# Shaping a nanobody against a DNA methylase

Target, a DNA methylase or one domain of it: MKRSPLFSEELGIALGRRNDREYFKWFLASLLFGARISATIAVHTYQAFARHHLLRPRRILDAGWDYLVNPIMREGGYVRYDGRKSTQVLRDCQFLLSEYRGSLSRLHERATDEEDLEAKLLAFYGVGPVTTNIFLRELRPCWAKADPEPLPMVLEAARAVGLDMDAFERKSVAFARIEAGLIRLHKEVR

Starting nanobody (VHH): QVQLVESGGGLVQAGGSLRLSCAASGSSFIIYNAGWYRQAPGKQRDFLAVIFSDGEIPYADSVKGRFTISRDNAKNTAYLQMNSLKVEDTAVYYCAASFGPYSSWNYWGQGTQVTVSS

A model of the two together, with the target as the first chain:
């Protein structure tokens, strides 16, 4: 588990580069993973965005709702709620551009503490606690204020394998990798 | 009022070529993004190609290497050059366009039939 790949790494997203382009890629992926759909559909849909060169907020807005539904969501196999998800993605891109000039680093800089960071993410359209957790948990090593509480399913999986999460530094890459591994283990058992 | 009119469809033998045109009339607006889709009987409308305003040109895998999208802004027209046509390419072909940044793709043509015979 300490060597489990991050979900961002499996998508070719390099959060360690600490730049807005990589943060936005992960934010977009987090919007897709945050829905109650299979991880496979979320990955394939993200890869469709990548193939169509839609990994920047302005590019997504320029493509528009109809293009996001077909071909993007359709290529990903995102057939249920494709219209709603496309609306969410567009509104969140617009919100990021209007409130933060397209910069998630700016969002982080404006946050006063961990709770305020989470509150700022919850202000995005259709972004709830699960999506906020997905986004922030792989930023633990990069963003000083990114320290979300592990999801209940992660804590349950840790208990099931006798792993003491408190033995690891919450802000470390190792902790993030263990979280990713526990999430994968939970999906394999259930 | 903007209208998109497709032309260039018809009957062609497998291995042949056709060039489709999509002209925007109404003269007030220049095509911003243009795309081509097709729909075979009983199937959903499938994406083929798009030419974005910044010059990026994604293609569907099924037509990559055989189809080429292009545009002529002076004529306010988009084109789809279709080579090495297969019977499976038989469909009604639609163009779609947007006419500004952040606008939806609200404008679609009525379609032009392409029939590929063996």

The site is mostly helical and runs from target R51 to E75, mixing nonpolar and aromatic residues (L61, A63, Y67, P71) with charged ones (R59, D62, D66, R74). The nanobody meets it with both its CDR loops and its framework. Numbering is sequential along each chain, with no antibody scheme.

All structures here are predicted, and the outcomes are computed from them rather than measured. Every change is in the binder, and each mutant is compared with the template, the best design so far.

## F52Y + Y102W

Problem: What do larger aromatics in CDR2 and CDR3 do?

Solution: F52Y + Y102W is expected to be a much weaker binder. In the template, F52 lies against target L54, A63 and Y67, and Y102 against target L61. The mutant cannot be placed reliably, and neither change can be singled out.

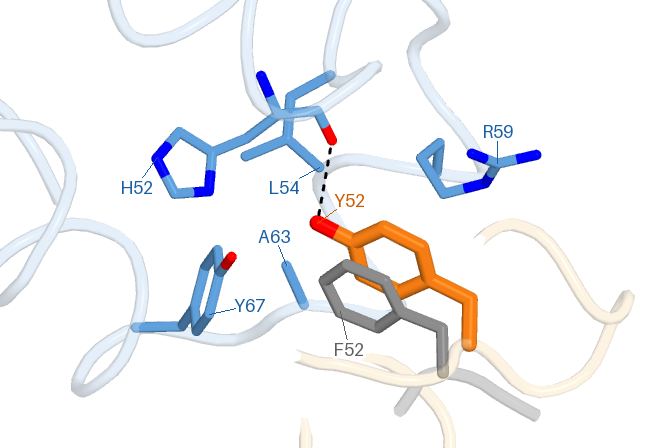
F52Y, with the old side chain gray, the new one orange, and target H52, L54, R59, A63 and Y67 blue. Throughout, dashed lines are the polar contacts of just the one model drawn; the text follows the consensus of the predictions, so the two can differ.

## F52L

Problem: How does leucine compare with phenylalanine in CDR2?

Solution: With F52L, predicted affinity decreases sharply. No dependable complex emerges. Leucine is still hydrophobic, so target L54, A63 and Y67 probably need the size and flat face of the ring as well.

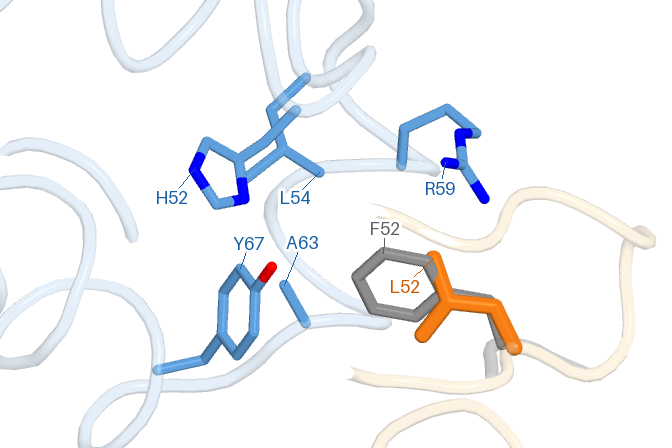
F52L overlaid on the template's pose, near target L54, A63 and Y67.

## P58D

Problem: What happens when a CDR2 proline becomes aspartate?

Solution: P58D is predicted to destabilize the complex greatly. Binder P58 rests against target H52, while the mutant's placement is uncertain. A carboxylate is costly to strip of water and may suit this spot poorly.

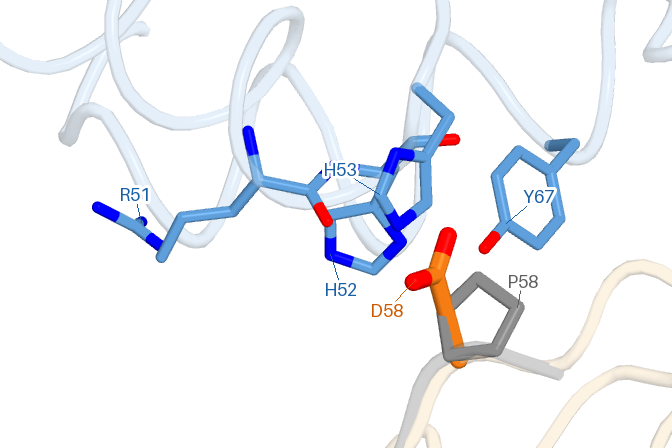
P58D overlaid on the template's pose, near target R51, H52, H53 and Y67.

## Y102Q

Problem: What follows from trading a CDR3 ring for an amide?

Solution: Y102Q leaves predicted affinity about the same, and the template stays. Glutamine leans on target L61 as tyrosine does, suggesting that this contact needs no aromatic ring.

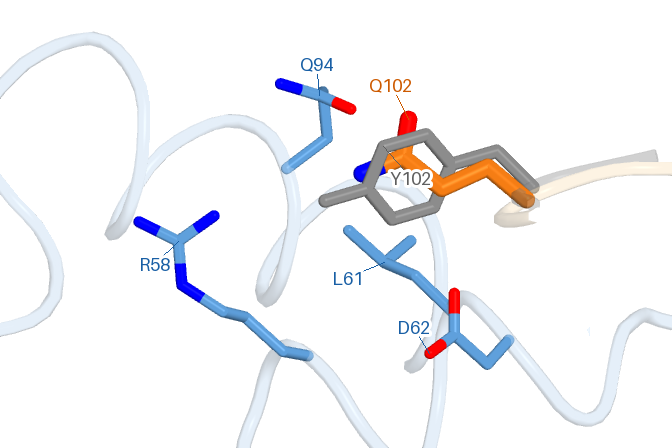
Y102Q beside target R58, L61, D62 and Q94.

## F52L + N106L

Problem: How do leucines in both CDR2 and CDR3 fare?

Solution: F52L + N106L is expected to bind far more weakly. Binder N106 only grazes target D66 in the template, and the mutant has no trustworthy pose. Removing the F52 ring is damaging alone and could account for the result.

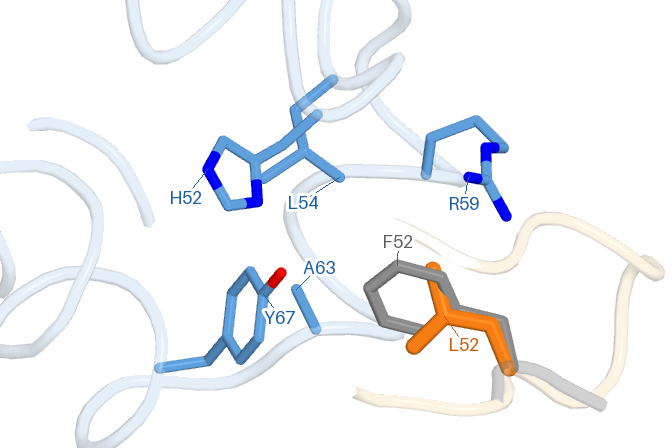
F52L superimposed on the template's pose, with target H52, L54, A63 and Y67.

## I57T + S103P

Problem: What do a threonine in CDR2 and a proline in CDR3 do?

Solution: I57T + S103P is predicted to stabilize the complex and becomes the template. Binder position 57 makes no lasting target contact either way, and P103 gives up serine's faint touch on target G64. Binder E56 stops nestling against target H53, and W105 loses its hydrogen bond to the target A63 backbone. These contacts do not explain the gain, though proline may stiffen the loop usefully.

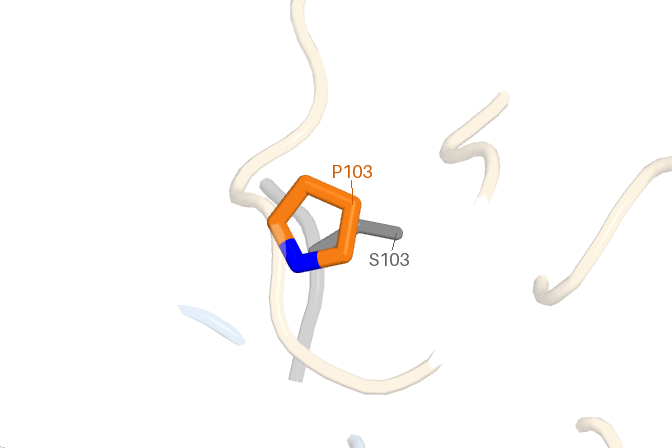
S103P, with no target residue near enough to draw.

## S104K

Problem: What is the effect of lysine at CDR3 position 104?

Solution: Predicted affinity decreases with S104K. Serine skims target W65 and D66, whereas lysine lies along W65 and forms no salt bridge with D66. The closer contact may not repay the cost of confining a long, charged side chain.

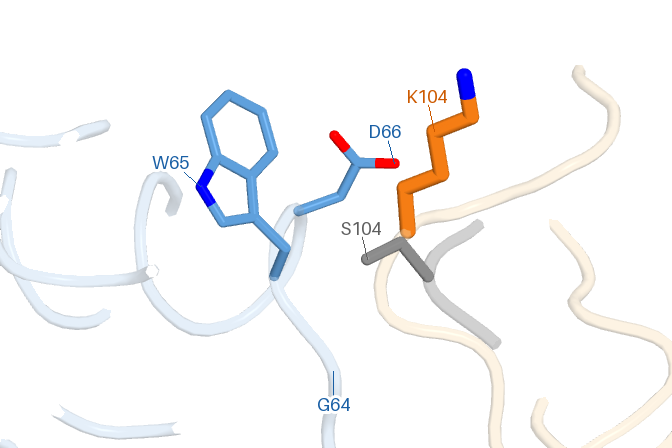
S104K beside target G64, W65 and D66.

## F52P + E56P + P101E

Problem: What if CDR2 gains prolines while CDR3 gives one up?

Solution: F52P + E56P + P101E is expected to be a far weaker binder. In the template, F52 meets target A63 and Y67, E56 hydrogen-bonds to target H53 and touches R59, and binder P101 brushes target D62. The mutant's pose is unresolved. Prolines remove the ring and carboxylate and may distort CDR2, but the effects cannot be separated.

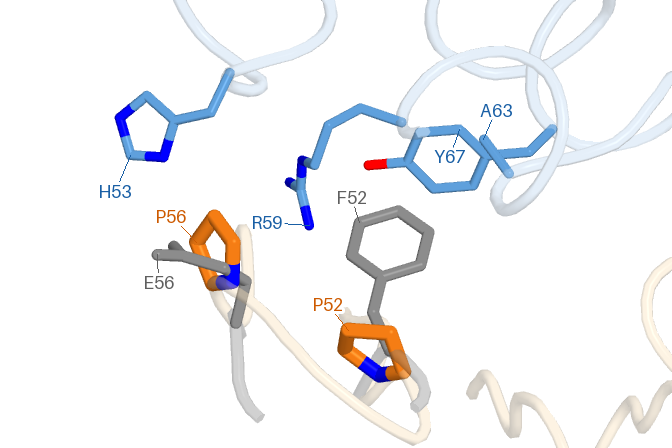
F52P + E56P overlaid on the template's pose, near target H53, R59, A63 and Y67.

## S98K

Problem: What is the effect of lysine at CDR3 position 98?

Solution: With S98K, predicted affinity increases greatly, and this mutant becomes the template. Serine has no persistent target contact, but lysine hydrogen-bonds to the backbone of target D62, plausibly because it is long enough to bring an amine to the carbonyl.

The interface also shifts. Binder E56 gains a salt bridge with target R59, binder N106 takes over from W105 in touching and hydrogen-bonding to target D66, and binder P58 leaves target H52. Some of the benefit may come from this rearrangement.

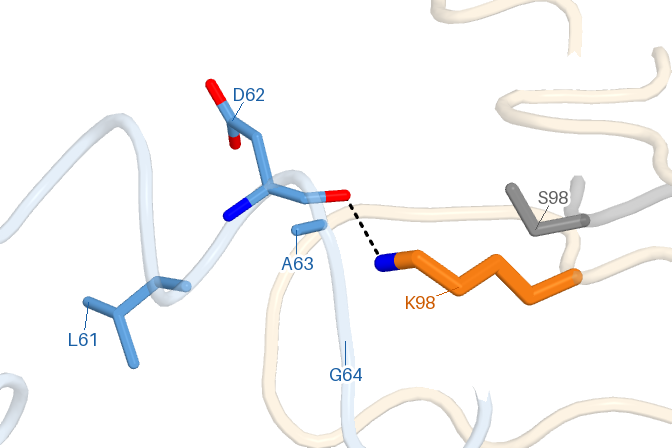
S98K beside target L61, D62, A63 and G64.

## F52R + E56D

Problem: How does CDR2 respond to an arginine and a shorter acid?

Solution: F52R + E56D is predicted to destabilize the complex severely. Template F52 sits against target A63 and Y67, and binder E56 pairs with target R59. The mutant yields no reliable arrangement. A charge replacing the nonpolar ring is a plausible cause, though this pair does not isolate it.

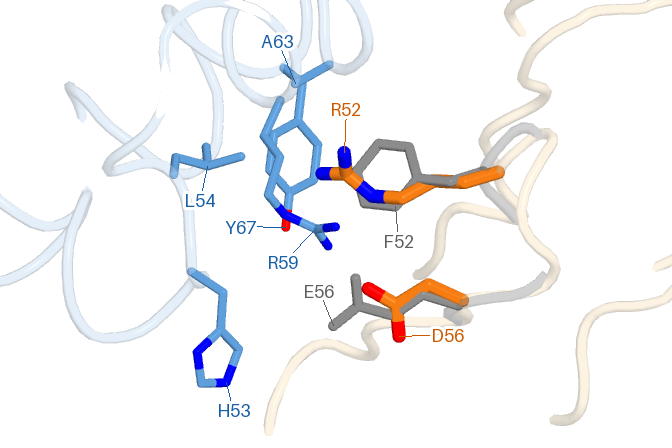
F52R + E56D overlaid on the template's pose, near target H53, R59, A63 and Y67.

## F52R + S104N

Problem: What if that arginine comes with an asparagine in CDR3?

Solution: For F52R + S104N, predicted affinity drops steeply. Binder S104 has no regular target partner in this template, and the mutant cannot be positioned with confidence. Suspicion falls on losing the F52 ring from target A63 and Y67.

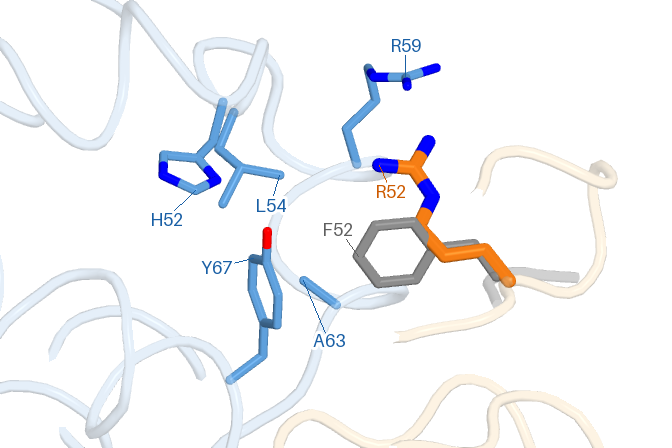
F52R superimposed on the template's pose, with target H52, L54, R59, A63 and Y67.

## Y32F + F52L

Problem: What comes of phenylalanine in CDR1 with leucine in CDR2?

Solution: Y32F + F52L is expected to be a much weaker binder. Binder Y32 both touches and hydrogen-bonds to target D62; phenylalanine, lacking the hydroxyl, keeps only the touch. Binder L52 reaches target A63 but no longer Y67, which suggests why leucine is a poor substitute. Both losses may contribute.

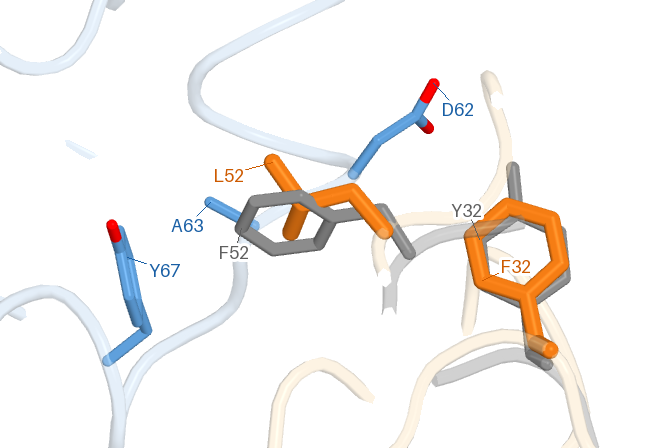
Y32F + F52L beside target D62, A63 and Y67.

## F52R

Problem: What does the CDR2 arginine do by itself?

Solution: F52R alone greatly decreases predicted affinity. No credible pose remains. The surface of target A63 and Y67 apparently prefers a rigid, nonpolar ring to a flexible cation, and this change could explain both earlier arginine mutants.

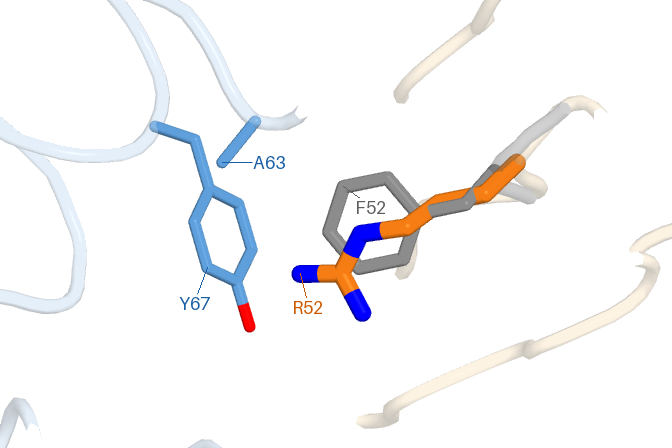
F52R overlaid on the template's pose, near target A63 and Y67.

## Y32W + Y102H

Problem: How do other rings compare with the tyrosines at CDR1 position 32 and CDR3 position 102?

Solution: Y32W + Y102H is predicted to destabilize the complex strongly. W32 stays against target D62 without the hydrogen bond. Binder Y102 now reaches target L61, L90 and Q94, and the smaller histidine holds none of them. Binder N106 also loses its backbone hydrogen bond to target D66. New contacts from binder F47 and P58 to target H52 evidently do not compensate.

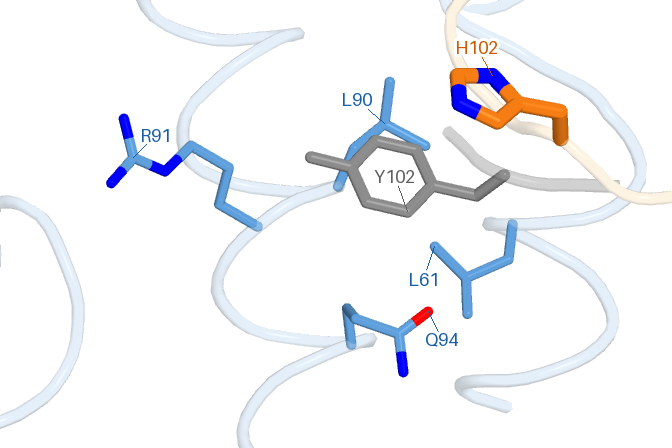
Y102H with target L61, L90, R91 and Q94.

## Y32L + Y102M

Problem: How do nonaromatic, hydrophobic side chains compare with the same tyrosines?

Solution: Y32L + Y102M is expected to be a weaker binder. Leucine touches target D62 but offers it no hydrogen bond, and methionine retains only target Q94. Binder K98 settles against target D62 and G64, which may soften the loss. The share of each change is unknown.

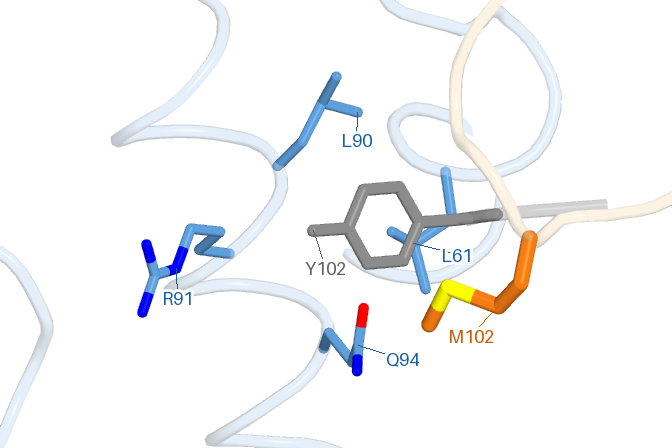
Y102M with target L61, L90, R91 and Q94.

## Y32L + N33S + F52Y

Problem: What do smaller CDR1 side chains do alongside a CDR2 tyrosine?

Solution: With Y32L + N33S + F52Y, predicted affinity decreases sharply. L32 hardly reaches target D62, while S33 preserves asparagine's hydrogen bond to that residue's backbone. Binder Y52 contacts target L54, R59, A63 and Y67, and hydrogen-bonds to target Y67 and the H52 backbone. Binder D54 gains a salt bridge with target R56, and binder F47 and P58 meet target H52.

These added contacts do not explain the outcome. Losing the Y32 bond or burying a new hydroxyl may outweigh them.

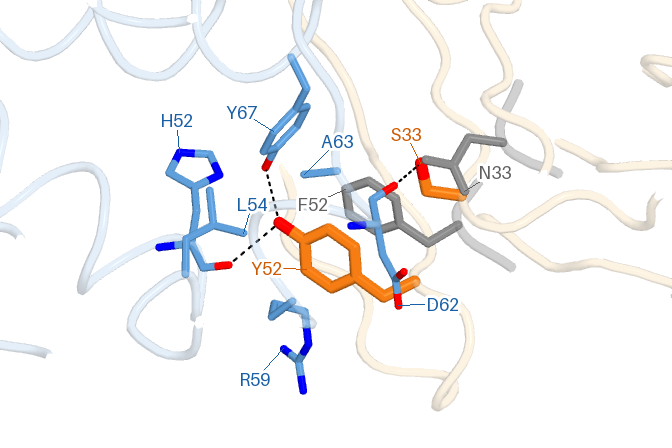
N33S + F52Y among target H52, L54, R59, D62, A63 and Y67.

## E56D + P58V + W105G

Problem: What do a shorter acid and a valine in CDR2 do alongside a CDR3 glycine?

Solution: E56D + P58V + W105G is expected to be a stronger binder and becomes the template. D56 keeps the salt bridge with target R59 and adds a hydrogen bond to target H53. Where binder P58 only grazes target Y67, valine rests on target H52 and H53, and binder F47 also regains H52. Binder W105 by now merely brushes target W65, so it probably has little to lose; glycine lightly touches target D66. A closer fit around the histidines is a likely reason, but no change is tested alone.

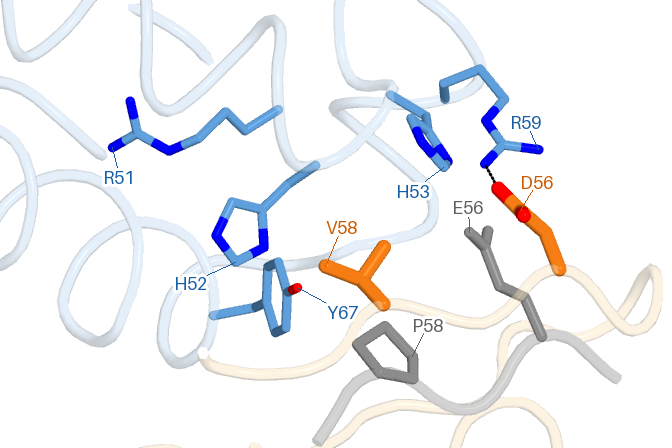
E56D + P58V beside target R51, H52, H53, R59 and Y67.

## I57T + S103P + S98K + E56D + P58V + W105G

The best design overall carries these changes and is expected to be a far stronger binder than the starting nanobody, with a confidently predicted interface.

Final sequence: QVQLVESGGGLVQAGGSLRLSCAASGSSFIIYNAGWYRQAPGKQRDFLAVIFSDGDTVYADSVKGRFTISRDNAKNTAYLQMNSLKVEDTAVYYCAAKFGPYPSGNYWGQGTQVTVSS

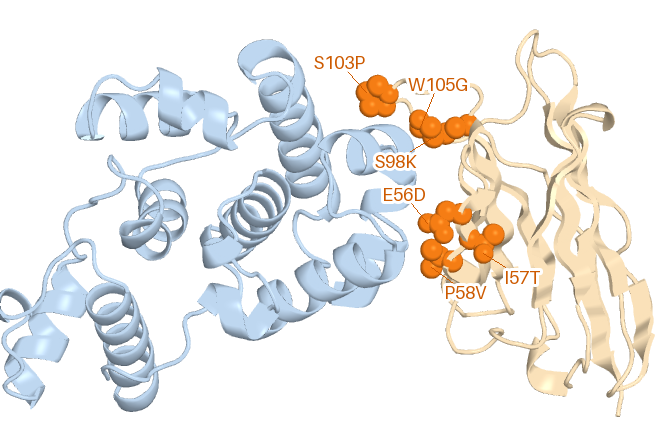
The final complex, with the target pale blue, the binder pale orange and side chains that differ from the start as orange spheres.

## What this target wants

The predictions favor phenylalanine at binder position 52, against target A63 and Y67. Nearby, they favor acids at binder 54 and 56 facing target R59, and a compact nonpolar residue at 58 beside target H52 and H53.

Around target D62, they favor hydrogen-bond donors: binder Y32, with N33 and especially K98 reaching the target backbone. Every mutant that replaces Y32 loses its bond and predicted affinity, though each carries other changes too. Binder N106 holds target D66, while T57, P103 and G105 have support only in combinations.

The rest of the modelled interface is never varied. Binder F47 and V50 cover target Y67, binder Y37 and R45 hydrogen-bond to target N70, and binder Q44, R45 and D46 engage target R74.

The predictions argue against leucine or arginine at binder 52, aspartate at 58 and lysine at 104. Tyrosine and proline at 52 also look risky, although they appear only alongside other changes.